User: The target is ribosomal processing cysteine protease Prp: MINVEITERSIRLSGHACRKASDGIDRACAAVSALTCSLINSLQDLTHDRVQAMAESGMTVIRWENLSDGGKLLVDSWFLGLTDVNREYNCIEFQK

The starting nanobody, numbered sequentially along its chain, is: QVQLVETGGGLVQPGGSLRLSCTASGFTFDDYSMRWVRQAPGKGLEWLSGIDAFGRDTTYADSVKGRFTISRDNAKNTLYLQMNSLQPDDTAVYFCAAAFPLLLIGADDLDSADYWGQGTQVTVSS

Predicted starting complex, target first:
């Protein structure tokens, strides 16, 4: 289970999807990681928002003070992508 | 069942104040940005204000800026509109609406709203 906490100034992902297929690949974890990495890079390289990102095994944290309108759209798009992954794999728990 | 229920409407004299509430149920209120919209008699919908899912960023139409204040209490699943200095032209049915974007609250996109309340009547008249 991946726990996702979204606040006005941060995103935190912790845990693992635990959705390994018979071939040993956890496609849900791969999808969430790809979407999250794309978000971080897009905030830095496309919208040029000031973000602090840290990633370790089983934990990713993204922090900001303010986001541009483009940055807000990117976070909203990332959230939509996570809901799509969760519809398929039921592997994400969104925290308050 | 998804519900948005507006309360606090009524009759008020010009220059007066009202506070509208919108109570949500049947969905995760904290995941939605919220909007206030009104419809005056014989007119179309007019967007008034938006607030992001966290209550940090707000926007207002020029017609209400400085007189109206949007706020939300996510612990109570409730959206508010404080309306001051009311005038007869503010007479309308007032609706709350919930939209998917958590953060982006663009001023004019009424077509993005996923859920709507039934409305509450506000009448400003001497």
């Amino acid at each position: 289970m991946i726990n996702v906490e979204i606040t006005e100034r941060s995103i935190r992902l912790s845990g693992h999807a635990c959705r390994k297929a018979s071939d040993g690949i956890d496609r849900a974890c791969a999808a969430v990681s790809a979407l999250t990495c794309s978000l971080i890079n897009s905030l830095q390289d496309l919208t040029h928002d000031r973000v602090q990102a840290m990633a370790e095994s089983g934990m990713t944290v993204i922090r900001w003070e303010n986001l541009s309108d483009g940055g807000k759209l990117l976070v909203d798009s990332w959230f939509l992508g996570l809901t799509d992954v969760n519809r398929e794999y039921n592997c994400i728990e969104f925290q308050k | 069942q998804v519900q948005l229920v507006e309360t606090g409407g009524g009759l008020v004299q010009p220059g007066g104040s009202l506070r509208l509430s919108c109570t949500a149920s049947g969905f995760t209120f904290d995941d939605y940005s919220m909007r206030w919209v009104r419809q005056a008699p014989g007119k179309g919908l007019e967007w008034l204000s938006g607030i992001d899912a966290f209550g940090r960023d707000t926007t207002y139409a020029d017609s209400v800026k400085g007189r109206f204040t949007i706020s939300r209490d996510n612990a109570k699943n409730t959206l508010y509109l404080q309306m001051n200095s009311l005038q007869p032209d503010d007479t309308a049915v007032y609706f709350c609406a919930a939209a998917f974007p958590l953060l982006l609250i663009g001023a004019d996109d009424l077509d993005s709203a996923d859920y709507w309340g039934q409305g509450t009547q506000v009448t400003v008249s001497s």

Advisor: All structures and outcomes here are computed predictions of the interface, not measurements.

User: The first design makes the swaps L102I and L103E in CDR3. L102 touches Prp's F79, L103 touches its K72 and V75, and both backbones hydrogen-bond to its D76. I claim this improves binding. Agree or disagree?

Advisor: Disagree; it is predicted to bind worse, so the start remains the reference. No reliable pose emerges. Placing a charge against Prp's V75 may be costly, but neither swap is tested alone.

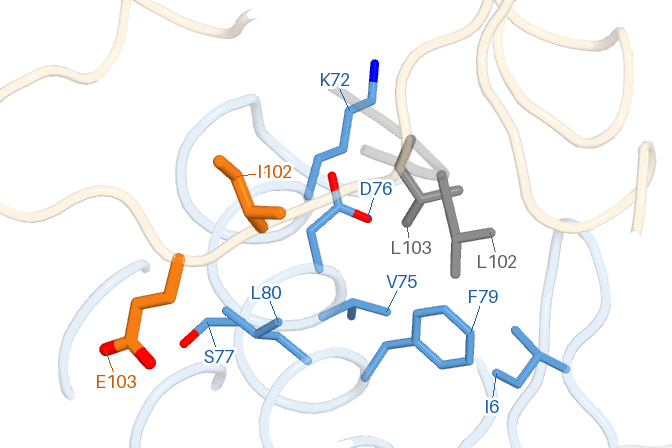
L102I and L103E overlaid on the reference pose, with old side chains gray, new ones orange, and Prp residues, including V75 and F79, blue. Throughout, dashed lines are the polar contacts of just the one model drawn; a bond that most other predictions lack is treated as absent in the text.

User: Explain what D31F with P101Y does. In CDR1, D31 rests on Prp's F79, while P101 in CDR3 only grazes its D76.

Advisor: The pair enhances predicted binding and becomes the reference. F31 meets Prp's F79 and F94, Y101 still only grazes D76, and the nanobody's L104 now packs against D76. The added packing may explain the gain.

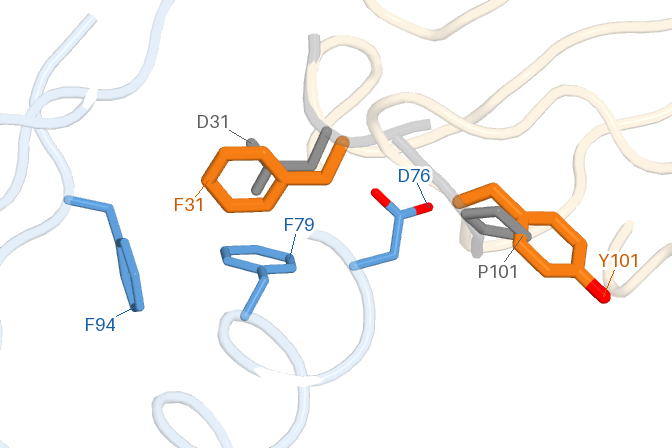
D31F and P101Y beside Prp's D76, F79 and F94.

User: Does F31D with L103F strengthen binding? F31 lies against Prp's F79 and F94, and L103 against its K72 and V75.

Advisor: No, modelled binding gets weaker, and the reference stands. F103 adds packing against Prp's D76, but D31 gives up F94, and the nanobody's R56 loses hydrogen bonds to the target backbone at E8 and E65. Those losses may outweigh the gain in this setting.

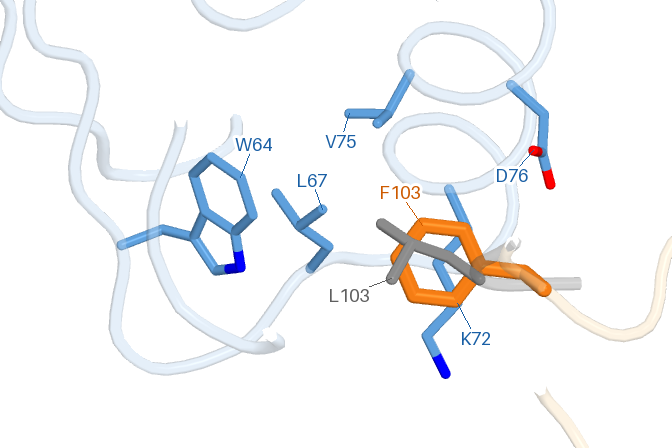
L103F among Prp's L67, K72, V75 and D76.

User: Tag L102Y with L103Y as better, worse or tie. These leucines cover Prp's I6, F79, K72 and V75.

Advisor: Worse, by a large predicted margin. The nanobody cannot be placed with confidence; perhaps two adjacent tyrosines are too bulky or polar here.

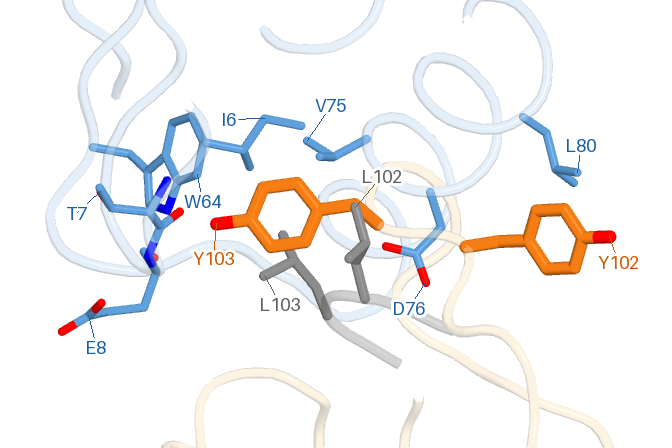
L102Y and L103Y overlaid on the reference pose near Prp's I6, V75 and D76.

User: Before I order F31D with Y101G, does it hurt binding? F31 touches Prp's F79 and F94, and Y101 skims its D76.

Advisor: No, it is predicted to help, and this becomes the reference. D31 keeps F79 and forms a salt bridge with Prp's K96, while the nanobody's R56 forms one with Prp's E8. This design differs from the start only by P101G, so glycine accounts for the gain over the start, possibly by letting CDR3 settle more comfortably.

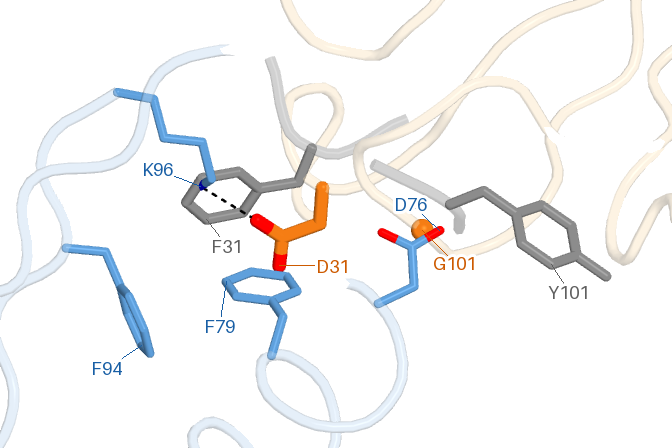
F31D and Y101G with Prp's D76, F79, F94 and K96.

User: I wonder whether D31R with R56S makes a weaker binder. D31 pairs with Prp's K96, and R56, in CDR2, with its E8.

Advisor: Yes, a far weaker one in the prediction, with no dependable pose. Both salt bridges presumably vanish, and R31 may repel Prp's K96.

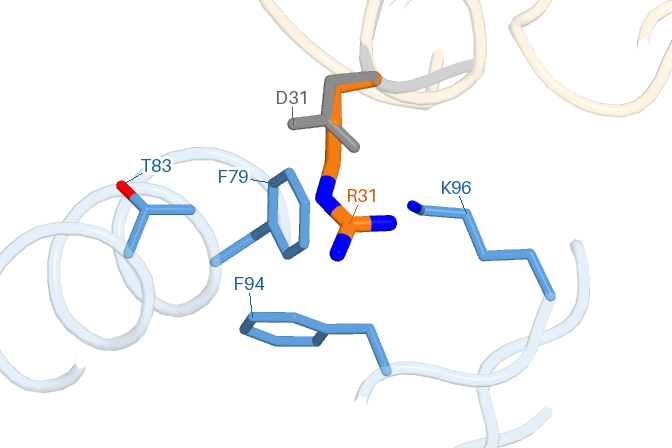
D31R overlaid on the reference pose near Prp's F79 and K96.

User: Take D31R with I105Y. D31 contacts Prp's F79 and K96, and I105, in CDR3, its K72 and L73. My claim is that this beats the reference. Do you agree?

Advisor: I disagree; it is expected to bind far worse. Its placement is uncertain, but charge repulsion at 31 and extra bulk at 105 are both plausible causes.

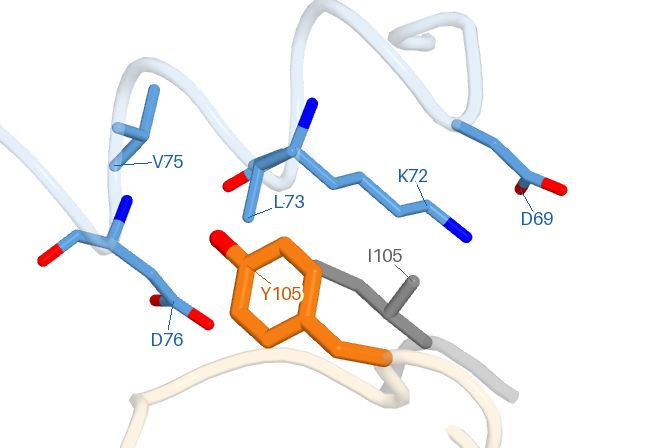
I105Y overlaid on the reference pose near Prp's K72 and L73.

User: What do D30E and L103N do to binding? D30, in CDR1, forms a salt bridge with Prp's K96, and L103 sits against its K72 and V75.

Advisor: They severely impair predicted binding, leaving no trustworthy pose. Glutamate keeps the charge, so I suspect polar asparagine suits the greasy patch poorly, though the longer acid could also matter.

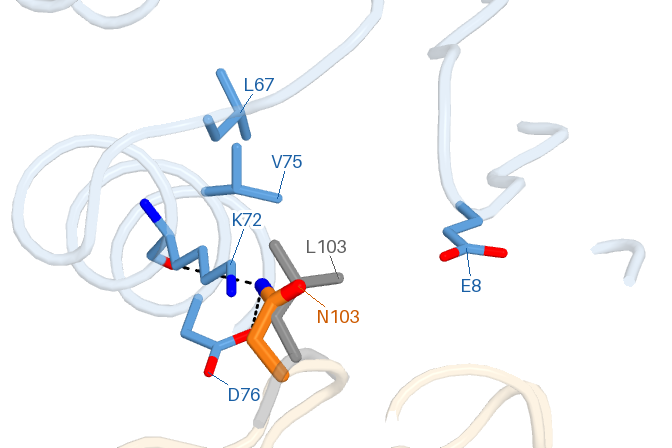
L103N with Prp's L67, K72 and V75.

User: Does L102Q with L103W strengthen binding? L102 touches Prp's I6, F79 and K96, and L103 its K72 and V75.

Advisor: No, computed binding gets much weaker. W103 adds Prp's L67 and D76 to its packing, but Q102 packs against only I6. The nanobody's D30 and D57 also lose their salt bridges to Prp's K96 and K72. The larger ring apparently cannot offset these losses.

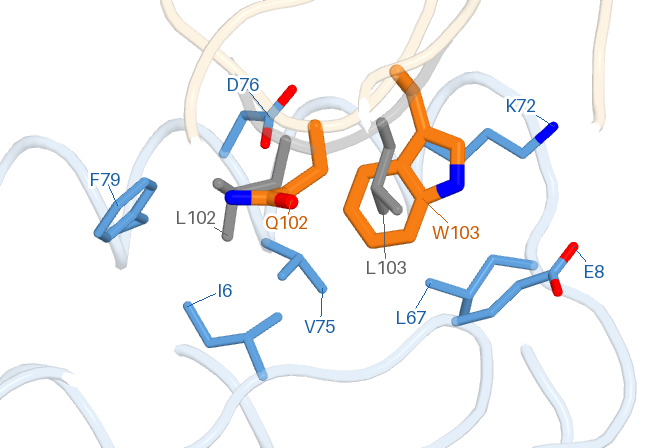
L102Q and L103W among Prp's I6, L67, V75 and F79.

User: Better, worse or tie for F100Y with L103F? In CDR3, F100 leans on Prp's F79 and L80, and L103 on its K72 and V75.

Advisor: Better, as modelled, and both swaps enter the reference. Y100 keeps the same partners, while F103 extends to Prp's L67 but drops the backbone hydrogen bond to D76. Fuller hydrophobic packing may help. However, L103F also appears in an earlier losing design with Y101, so context seems to matter and neither swap earns sole credit.

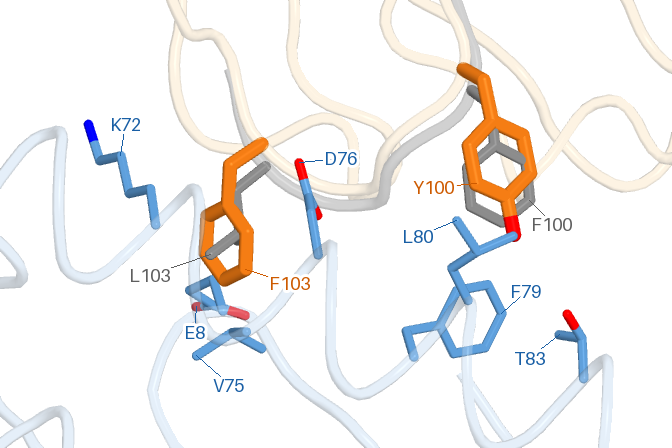
F100Y and L103F with Prp's K72, V75, F79 and L80.

User: Before D31I with F54W goes on the order sheet, does it hurt? D31 meets Prp's F79 and K96, and F54, in CDR2, lies along its I6, T7 and E8.

Advisor: Yes, predicted binding suffers badly. W54 adds a hydrogen bond to Prp's I6 backbone and I31 retains F79, but the salt bridge from 31 disappears, and the nanobody's D30 and L102 stop packing against K96. Loosening the hold on that lysine is a likely cost.

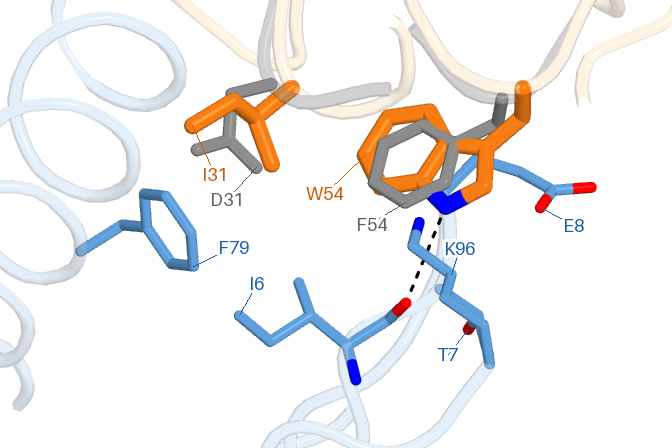
D31I and F54W beside Prp's I6, E8, F79 and K96.

User: Would G101P with F103L make a weaker binder? G101 brushes Prp's D76, and F103 contacts its L67, K72 and V75.

Advisor: Yes, much weaker by prediction, and without a convincing pose. Proline may restrict the loop while leucine fills less space. Both residues occur in the start, which does have a pose, so this explanation is incomplete.

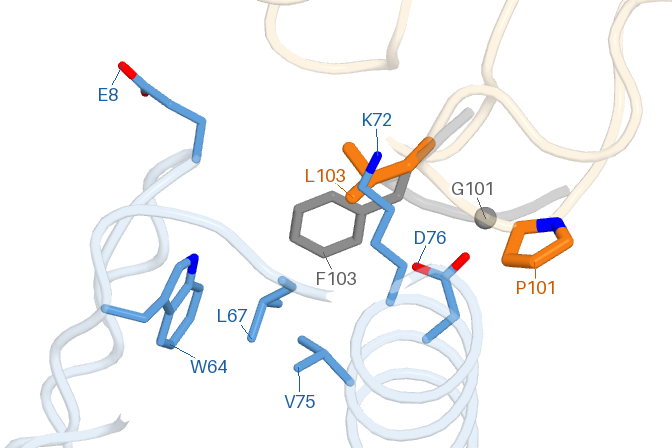
G101P and F103L overlaid on the reference pose near Prp's L67, V75 and D76.

User: D30G and D31E replace the two aspartates paired with Prp's K96. Suppose I call this a better binder. Agree or disagree?

Advisor: Disagree; it is modelled to bind worse. G30 makes no lasting contact, and E31 touches Prp's F79 without bridging to K96. Charge alone seems insufficient; aspartate's shorter reach may position it better.

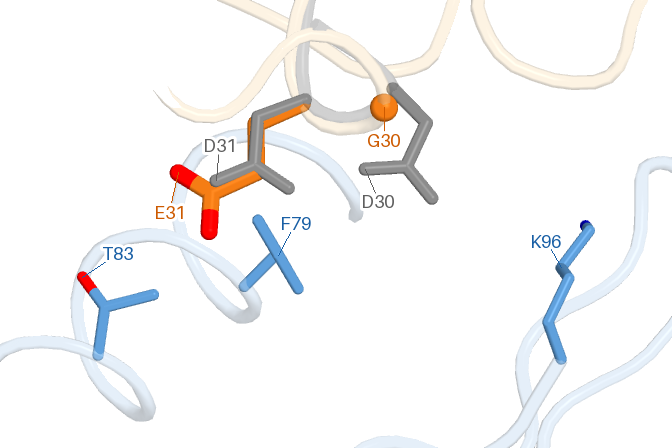
D30G and D31E near Prp's F79 and K96.

User: Explain the effect of F54Y with R56K. F54 covers Prp's I6, T7 and E8, and R56 forms a salt bridge with that glutamate.

Advisor: The pair impairs predicted binding. Y54 gains a hydrogen bond to Prp's I6 backbone and contact with K96, but K56 touches E8 without a salt bridge. The nanobody's D52 now lies near E8, and its F103 leaves Prp's L67. Poorer charge pairing may be responsible.

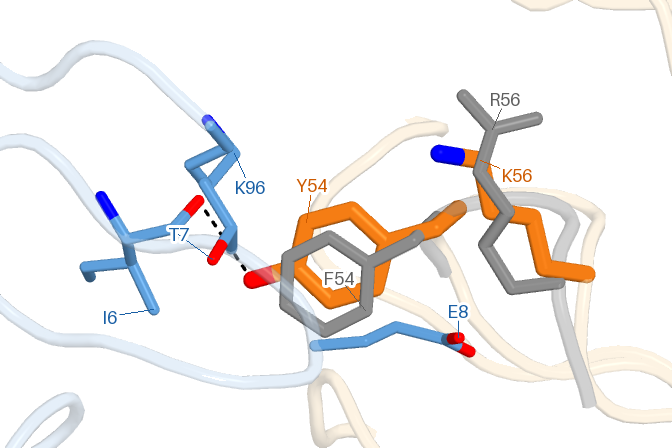
F54Y and R56K with Prp's I6, T7, E8 and K96.

User: Is binding strengthened by R56H with Y100L? R56 pairs with Prp's E8, and Y100 rests on its F79 and L80.

Advisor: No, it is expected to be far weaker. H56 makes a hydrogen bond to E8 in place of the salt bridge, L100 keeps only L80, and the nanobody's D52 again approaches E8. Losing both a positive charge and aromatic packing probably contributes.

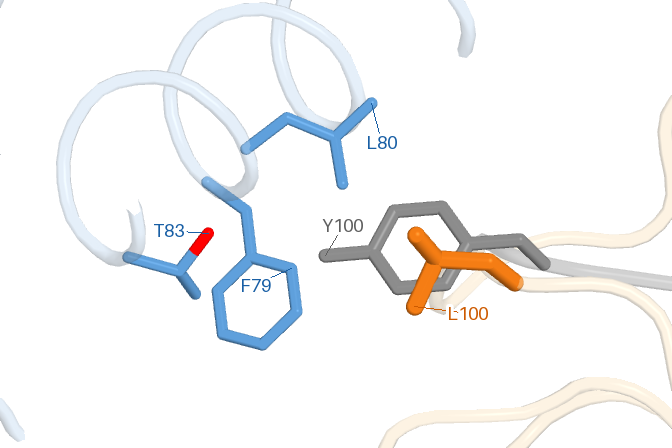
Y100L beside Prp's F79, L80 and T83.

User: Tag D31Y with I105Y: better, worse or tie? D31 touches Prp's F79 and K96, and I105 its K72 and L73.

Advisor: Worse, with a large computed drop. Y105 adds packing and a hydrogen bond to Prp's D76, but Y31 keeps only F79. The nanobody's L102 and F103 also lose Prp's K96 and L67, respectively. The missing salt bridge and disturbed packing plausibly outweigh the new bond.

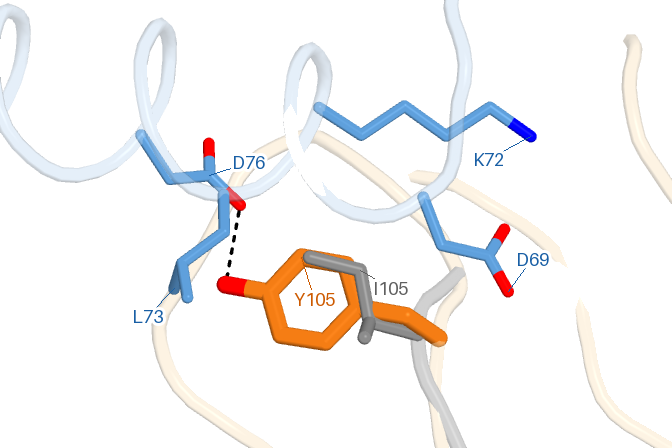
I105Y among Prp's D69, K72, L73 and D76.

User: If I order D30Q with L102K, does binding suffer? D30 pairs with Prp's K96, and L102 nestles against its I6, F79 and K96.

Advisor: Yes, predicted binding suffers greatly, and no reliable pose is found. Removing an acid and adding a lysine near Prp's K96 probably trades attraction for repulsion, while putting a charge against hydrophobic residues.

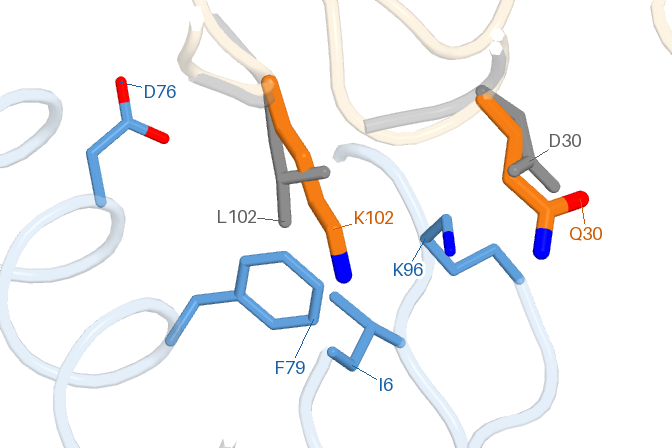
D30Q and L102K overlaid on the reference pose near Prp's I6, F79 and K96.

User: Which design is best overall, and what does Prp want from a binder?

Advisor: The best carries F100Y, P101G and L103F. It has a confidently modelled interface and is predicted to bind far better than the start: QVQLVETGGGLVQPGGSLRLSCTASGFTFDDYSMRWVRQAPGKGLEWLSGIDAFGRDTTYADSVKGRFTISRDNAKNTLYLQMNSLQPDDTAVYFCAAAYGLFLIGADDLDSADYWGQGTQVTVSS

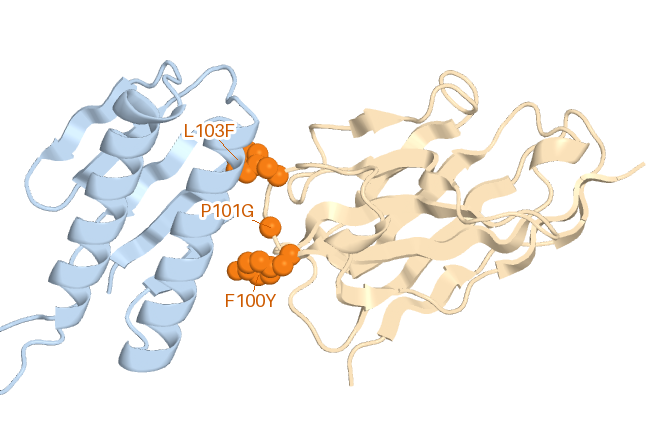
The whole final complex, with Prp pale blue, the nanobody pale orange, and side chains that differ from the start as orange spheres.

The predictions favor a hydrophobic CDR3 against Prp's helical face: aromatic Y100 on F79 and L80, L102 on I6 and F79 with its backbone bonded to D76, F103 on L67, K72 and V75, and I105 on K72 and L73. Glycine is favored at 101 despite scarcely touching the target. In CDR2, F54 covers Prp's I6 to E8.

Around that core, they favor matched charges: the nanobody's D30 and D31 with Prp's K96, R56 with E8, and D57 with K72.

Because the swaps come in pairs, individual preferences remain inferences. Still, the predictions disfavor designs with polar or charged side chains at 102 or 103, proline at 101, or arginine at 31, and those that gain a hydrogen bond while giving up a salt bridge to Prp's K96 or E8.